Design review of a minibinder against an ABM domain-containing protein

The target is an ABM domain-containing protein from leotiomyceta, or possibly one domain of it.

Target sequence: MVYTIVVHLYAKDDPTAISKLQFKLTEASQVYSRDRETVGWHVMQDISDPRKFTIVERYERESSQKYHLENPYWKTFDPFVMPLLEKPMDLMRFEELDPTLGSHVAEESSADPSVGQMYAGAT

Starting binder sequence: PKYSAAEMVRLWREARENPPSEAKLIELAKAYREMVDEGADFDLSSSEADDMRIFFAQQLAKLAQ

Folding the sequences together gives this model.
Amino acid sequence: MVYTIVVHLYAKDDPTAISKLQFKLTEASQVYSRDRETVGWHVMQDISDPRKFTIVERYERESSQKYHLENPYWKTFDPFVMPLLEKPMDLMRFEELDPTLGSHVAEESSADPSVGQMYAGAT
Amino acid sequence: PKYSAAEMVRLWREARENPPSEAKLIELAKAYREMVDEGADFDLSSSEADDMRIFFAQQLAKLAQ
């Protein structure tokens, strides 16, 4: 199952801290999205409160996060980001429920002959 | 090396439950960072390794204030 981490960050009440965090999170998304066995590394800012940021990290499995930890980028990310926060990160960990493996909606697309090709060409 | 990998893991788990002084936490965080740079293997799951990294990074952030 895809292993998902949701991180909530709350910037200090300072426009400079907010813009630095926007910049650094955007950079981190570009860097970490390329890591081995990383499905996605998404960053977002709350539409109402510009101090609120969320990271959604998606890995192929729990052990895949080791490649994220082996990326040396954290050595610059952590000391840049941590001082910008008003409080410690709030971090939650999940196994993503896969809608394709369990229950199906009865309106199946089983007539789609490209399913085998999709798995072979995975894009 | 000031600590073995097993000692560092024990100190991290202990510090989470019963935080020592801020000065001690910063000392541990610096030692942790040095051990990682030297390629230490803490024999942790990926989630525990990430938790330890974040914990010590938060301590080191106090030096940047």
């Amino acid at each position: 199952m895809v292993y998902t981490i949701v991180v909530h960050l709350y910037a200090k009440d300072d426009p400079t801290a907010i813009s630095k965090l926007q910049f650094k999170l955007t950079e981190a998304s570009q860097v970490y999205s390329r890591d081995r066995e990383t499905v996605g590394w998404h960053v977002m800012q709350d539409i109402s409160d510009p101090r609120k940021f969320t990271i959604v990290e998606r890995y192929e499995r729990e052990s895949s996060q080791k490649y994220h930890l082996e990326n040396p980028y954290w050595k610059t990310f952590d000391p840049f980001v941590m001082p910008l926060l008003e409080k410690p990160m709030d971090l939650m960990r999940f196994e993503e429920l896969d809608p394709t493996l369990g229950s199906h909606v009865a309106e199946e697309s089983s007539a789609d002959p490209s399913v085998g090709q999709m798995y072979a060409g995975a894009t | 090396p000031k600590y073995s990998a097993a000692e560092m893991v024990r100190l991290w788990r202990e510090a989470r439950e019963n935080p020592p002084s801020e000065a001690k936490l910063i000392e541990l965080a610096k030692a942790y960072r040095e051990m990682v740079d030297e390629g230490a293997d803490f024999d942790l799951s990926s989630s525990e390794a990430d938790d330890m990294r974040i914990f010590f990074a938060q301590q080191l952030a106090k030096l940047a204030q």

All structures and changes in binding described here come from prediction, not measurement.

The first step, R33W, replaces an arginine in the binder's helix 2 that rests against the target's Trp74 and Lys75. With this edit, predicted binding worsens sharply. The variant cannot be placed reliably on the target, so no contacts explain the loss. The starting design remains the template, the best design so far, on which the next edit is made.

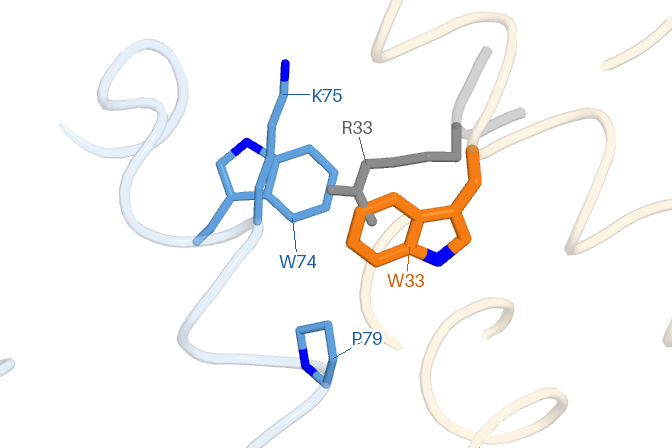
R33W is shown with the old side chain in gray, the new one in orange, and target residues Trp74, Lys75 and Pro79 in blue. In every panel, a dashed line is a polar contact in that particular model; the description keeps to bonds found in a majority of the models.

The next step pairs A49M with A57V in the binder's helix 3, where Ala49 grazes the target's Leu69 and Ala57 sits against its Asp78 and Met82. The variant shows poorer predicted binding. Its position on the target is uncertain, and neither edit can be blamed alone. Both are dropped.

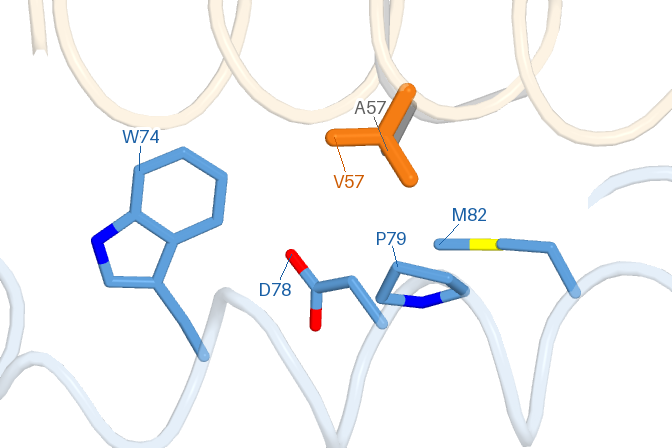
A57V is shown with target residues Trp74, Asp78, Pro79 and Met82.

R53W changes a helix 3 arginine that lies against the target's Trp74 and forms a salt bridge with its Asp78. Taken on its own, R53W is predicted to disfavor binding strongly. No dependable complex emerges, but a rigid, neutral ring may be a poor substitute for a flexible, positive side chain between an aromatic residue and an acid.

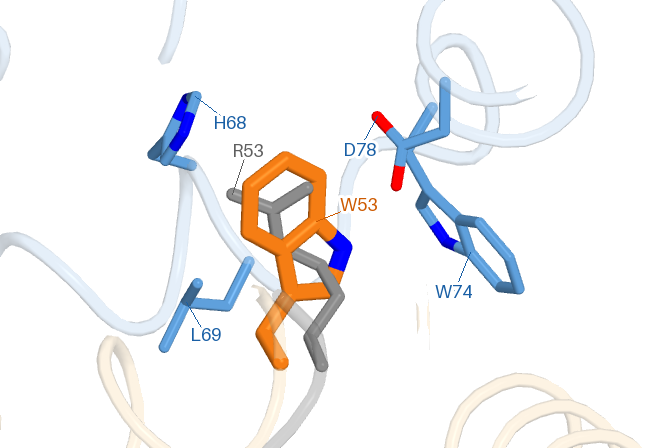
R53W is shown with target residues His68, Leu69, Trp74 and Asp78.

A57H returns to the binder alanine that meets the target's Asp78 and Met82. Here modelled binding worsens, and the template is unchanged. There is no trustworthy structure to inspect, though crowding is plausible, since both variants with a larger residue at this position fare worse.

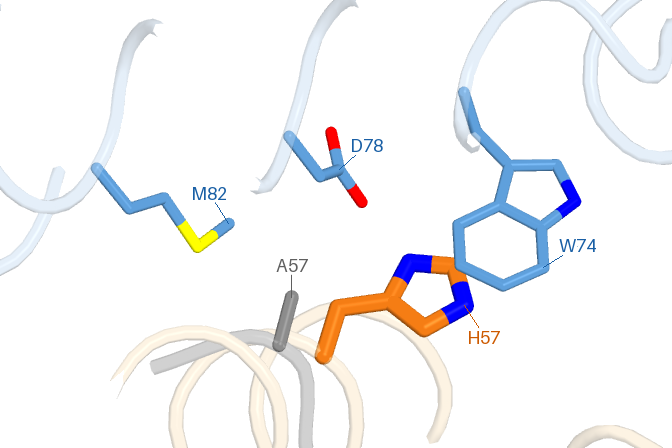
A57H is shown with target residues Trp74, Asp78 and Met82.

D50E lengthens a helix 3 aspartate that hydrogen-bonds to the target's Gln65, touches Leu69 and forms a salt bridge with Arg93. The D50E variant shows much better predicted binding and becomes the template. Glu50 keeps those partners, although it comes close to the like charge of the target's Glu57. The binder's Arg53 gives up its salt bridge to Asp78 to lie against the target's Leu69 and hydrogen-bond to its backbone, while the binder's Ser46 and Ser47 lose some contact with the target's Glu62. The extra methylene probably lets the helix settle differently while still reaching Gln65 and Arg93.

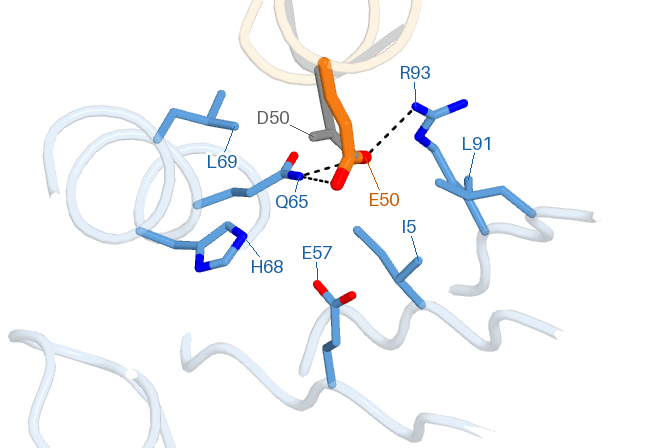
D50E is shown with target residues including Glu57, Gln65, Leu69 and Arg93.

A61P alters a helix 3 alanine nestled against the target's Met82 and Pro83. By itself, the edit is expected to disfavor binding heavily. No clear binding mode is found. Proline lacks the backbone amide hydrogen that a helix relies on, so it may distort this stretch.

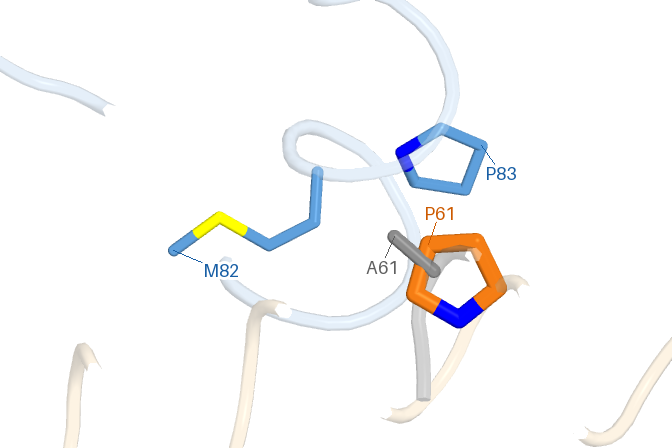
A61P is shown with target residues Met82 and Pro83.

R33Q puts a neutral amide in place of the binder arginine beside the target's Trp74 and Lys75. With this edit, computed binding falls steeply. The complex is too uncertain to show why, and Arg33 stays.

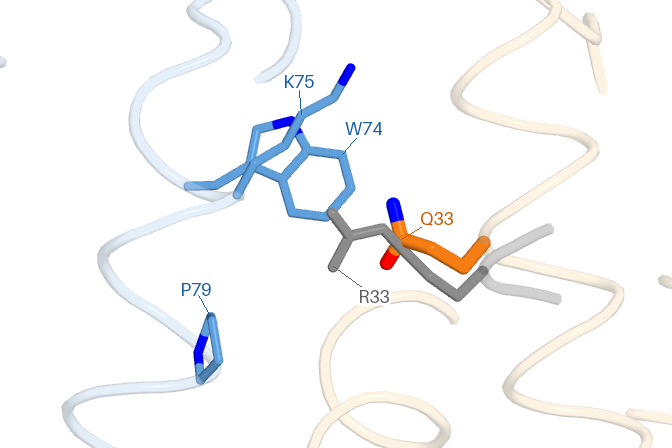
R33Q is shown with target residues Trp74, Lys75 and Pro79.

The following step combines R33K and R53E. In the template, Arg33 touches the target's Trp74 and Lys75, while Arg53 touches Trp74 and Leu69 and bonds to the latter's backbone. The variant shows far poorer predicted binding and is set aside. Lys33 makes no lasting contact with the target. Glu53 still meets Trp74 but sits near the target's Asp78, which loses contact with the binder's Ala57. Repulsion between the acids and lost packing at position 33 could both contribute, and this step cannot separate them.

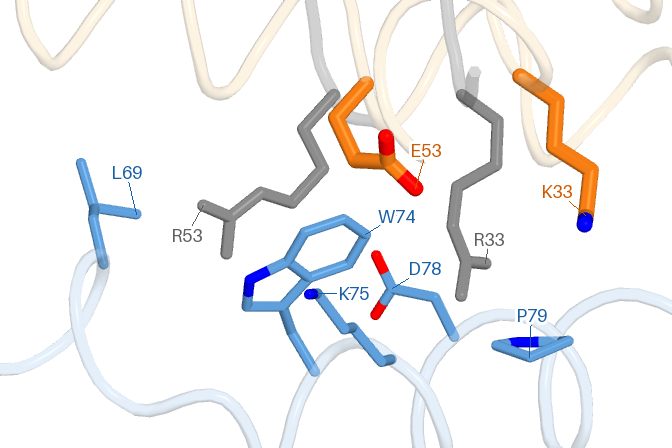
R33K and R53E are shown with target residues Leu69, Trp74, Lys75, Asp78 and Pro79.

D51M replaces a helix 3 aspartate that forms a salt bridge with the target's Arg93. Taken alone, D51M is predicted to disfavor binding greatly. The binder has no convincing placement, possibly because methionine cannot supply the charge pairing that helps locate the helix.

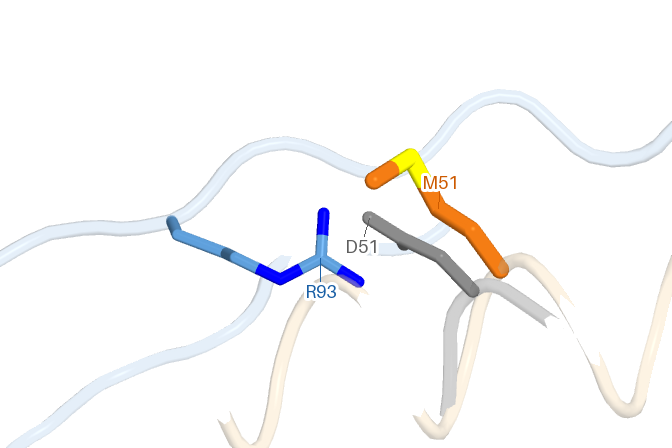
D51M is shown with target residue Arg93.

R33T brings a short, branched side chain to the binder position that leans on the target's Trp74 and Lys75. Modelled binding worsens greatly. No reliable contacts can be read, though threonine's limited reach and low helix propensity may both count against it.

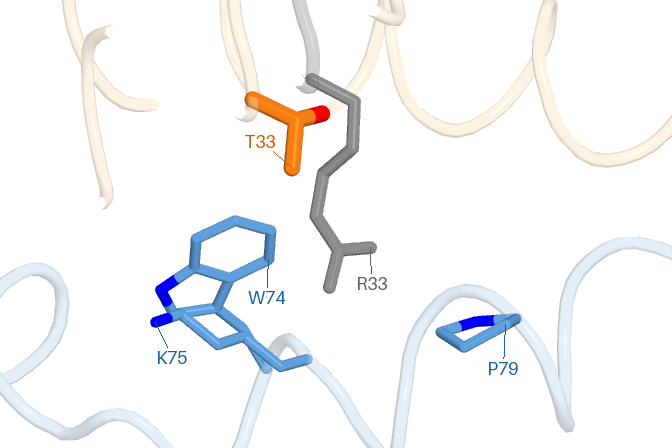
R33T is shown with target residues Trp74, Lys75 and Pro79.

R33Y exchanges the same arginine, against the target's Trp74 and Lys75, for a phenol ring. The R33Y variant shows roughly unchanged predicted binding, and the template keeps Arg33. Tyr33 holds on to Trp74 but not Lys75, and the binder's Ala57 parts from the target's Asp78. Tyrosine may imitate arginine's flat, polar end, although the tryptophan result shows that a flat ring is not sufficient.

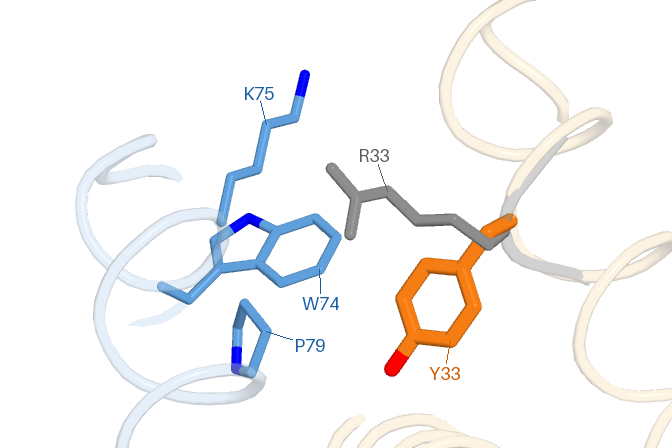
R33Y is shown with target residues Trp74, Lys75 and Pro79.

R33L offers an aliphatic side chain where the binder's Arg33 meets the target's Trp74 and Lys75. On its own, the edit is computed to disfavor binding strongly. Leu33 touches only Trp74, and the binder's Arg53 trades its bond to the target's Leu69 backbone for a salt bridge with Asp78. Since tyrosine also touches only Trp74, the shape and polarity of the side chain seem to matter beyond simple contact.

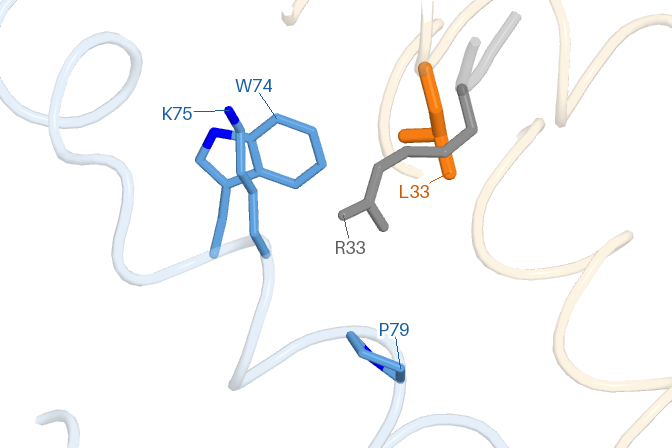
R33L is shown with target residues Trp74, Lys75 and Pro79.

E50Y replaces the binder glutamate that engages the target's Gln65, Leu69 and Arg93 and lies near its Glu57. Predicted binding improves, and this variant becomes the template. Tyr50 fits against the target's Ile5, Glu57, His68 and Leu69, hydrogen-bonding to Glu57 and His68. The binder's Ser46 and Ser47 gain hydrogen bonds to the target's Ser63 backbone and Tyr3, respectively, while Arg53 lets go of Leu69. Broader packing and relief of charge repulsion probably outweigh the lost salt bridge.

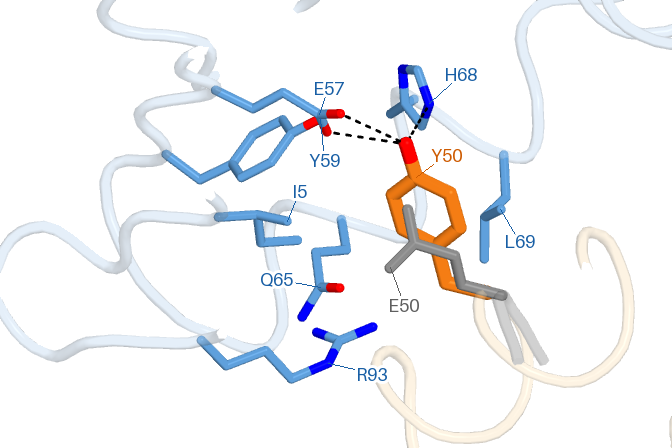
E50Y is shown with target residues including Ile5, Glu57, His68 and Leu69.

The next step joins Y50E with A57G. The template's Tyr50 contacts the target's Ile5, Glu57, His68 and Leu69, and its Ala57 contacts Asp78 and Met82. The variant shows better predicted binding, and both edits pass into the template. Glu50 regains its earlier partners and adds the target's Leu91, while Gly57 only brushes Met82. The binder's Arg53 bonds to the Leu69 backbone again, and the serines lose their new contacts. This design differs from the earlier D50E template only by A57G, so its advantage over that design belongs to glycine. Removing the methyl group may let helix 3 seat more comfortably.

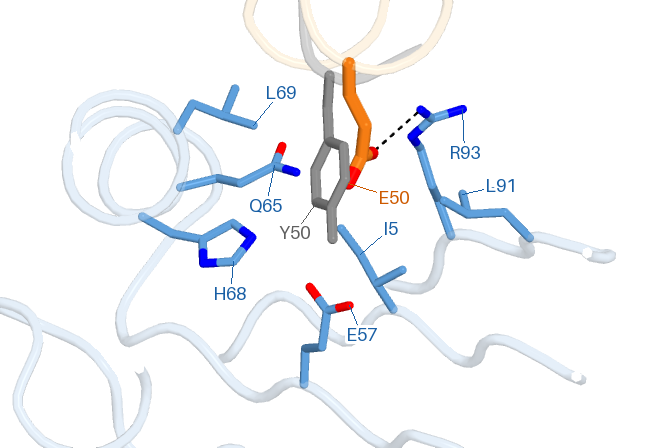
Y50E is shown with target residues including Gln65, Leu69, Leu91 and Arg93.

E50Q neutralizes the binder glutamate, which sits near the target's Glu57, bonds to Gln65, pairs with Arg93 and touches Leu69 and Leu91. Taken on its own, E50Q appears binding-neutral in the prediction, so Glu50 stays. Gln50 keeps the leucine contacts and hydrogen-bonds to both Gln65 and Arg93. Reach and hydrogen bonding may matter more than charge here, or losing the salt bridge may cancel the benefit of removing the repulsion.

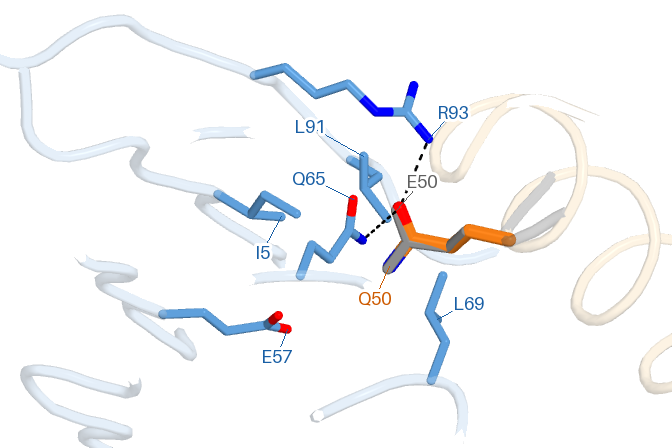
E50Q is shown with target residues including Glu57, Gln65, Leu69, Leu91 and Arg93.

D37W changes the helix 2 aspartate that forms a salt bridge with the target's Lys75. Computed binding worsens sharply, and the edit is discarded. Without a credible bound structure, the lost charge and the added bulk are both possible causes.

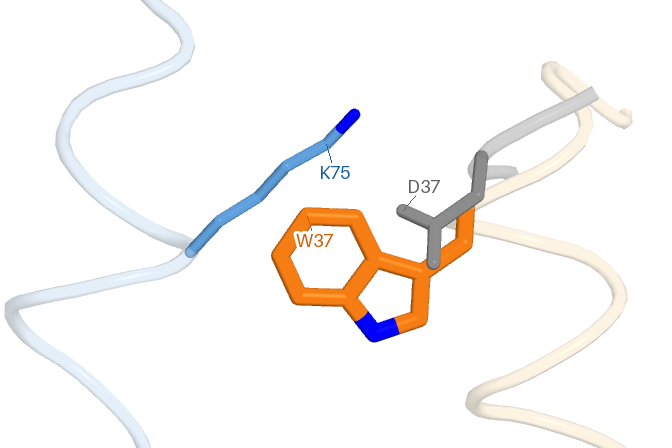
D37W is shown with target residue Lys75.

The best design overall carries D50E and A57G relative to the start. It is predicted to bind far better than the starting design, and its interface is modelled with confidence.

Final binder sequence: PKYSAAEMVRLWREARENPPSEAKLIELAKAYREMVDEGADFDLSSSEAEDMRIFFGQQLAKLAQ

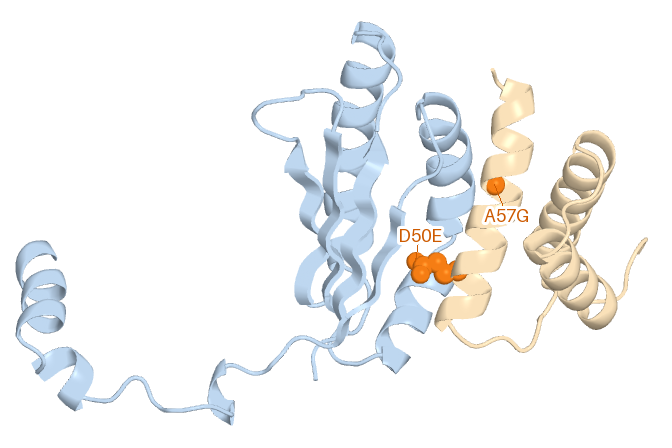
The whole final complex is shown with the target in pale blue, the binder in pale orange, and the side chains that differ from the start as orange spheres.

The predictions favor a binder whose helix 3 carries most of the interface, supported by helix 2. Binder position 50 does best with a side chain longer than aspartate that can both pack and hydrogen-bond: glutamate or glutamine toward the target's Gln65 and Arg93, or tyrosine toward its Glu57 and His68. Position 57 favors glycine, though its combination with Tyr50 is untested.

They also favor keeping acids at binder positions 37 and 51, opposite the target's Lys75 and Arg93, and arginine at 53, against Leu69 and Trp74. Position 33 favors arginine or tyrosine, a preference the contacts do not fully explain, since Arg33 is not among the final model's steady contacts. Several unedited binder residues complete the interface: Val36 on the target's Trp74, Ser47 on Arg93, and Ile54, Gln58, Ala61 and Ala64 across the nonpolar patch of Met82, Pro83, Pro88 and Met89. In the binder, the predictions argue against bulk at 57, proline at 61, hydrophobic replacements for the charges at 37, 51 and 53, and tryptophan, glutamine, threonine or leucine at 33.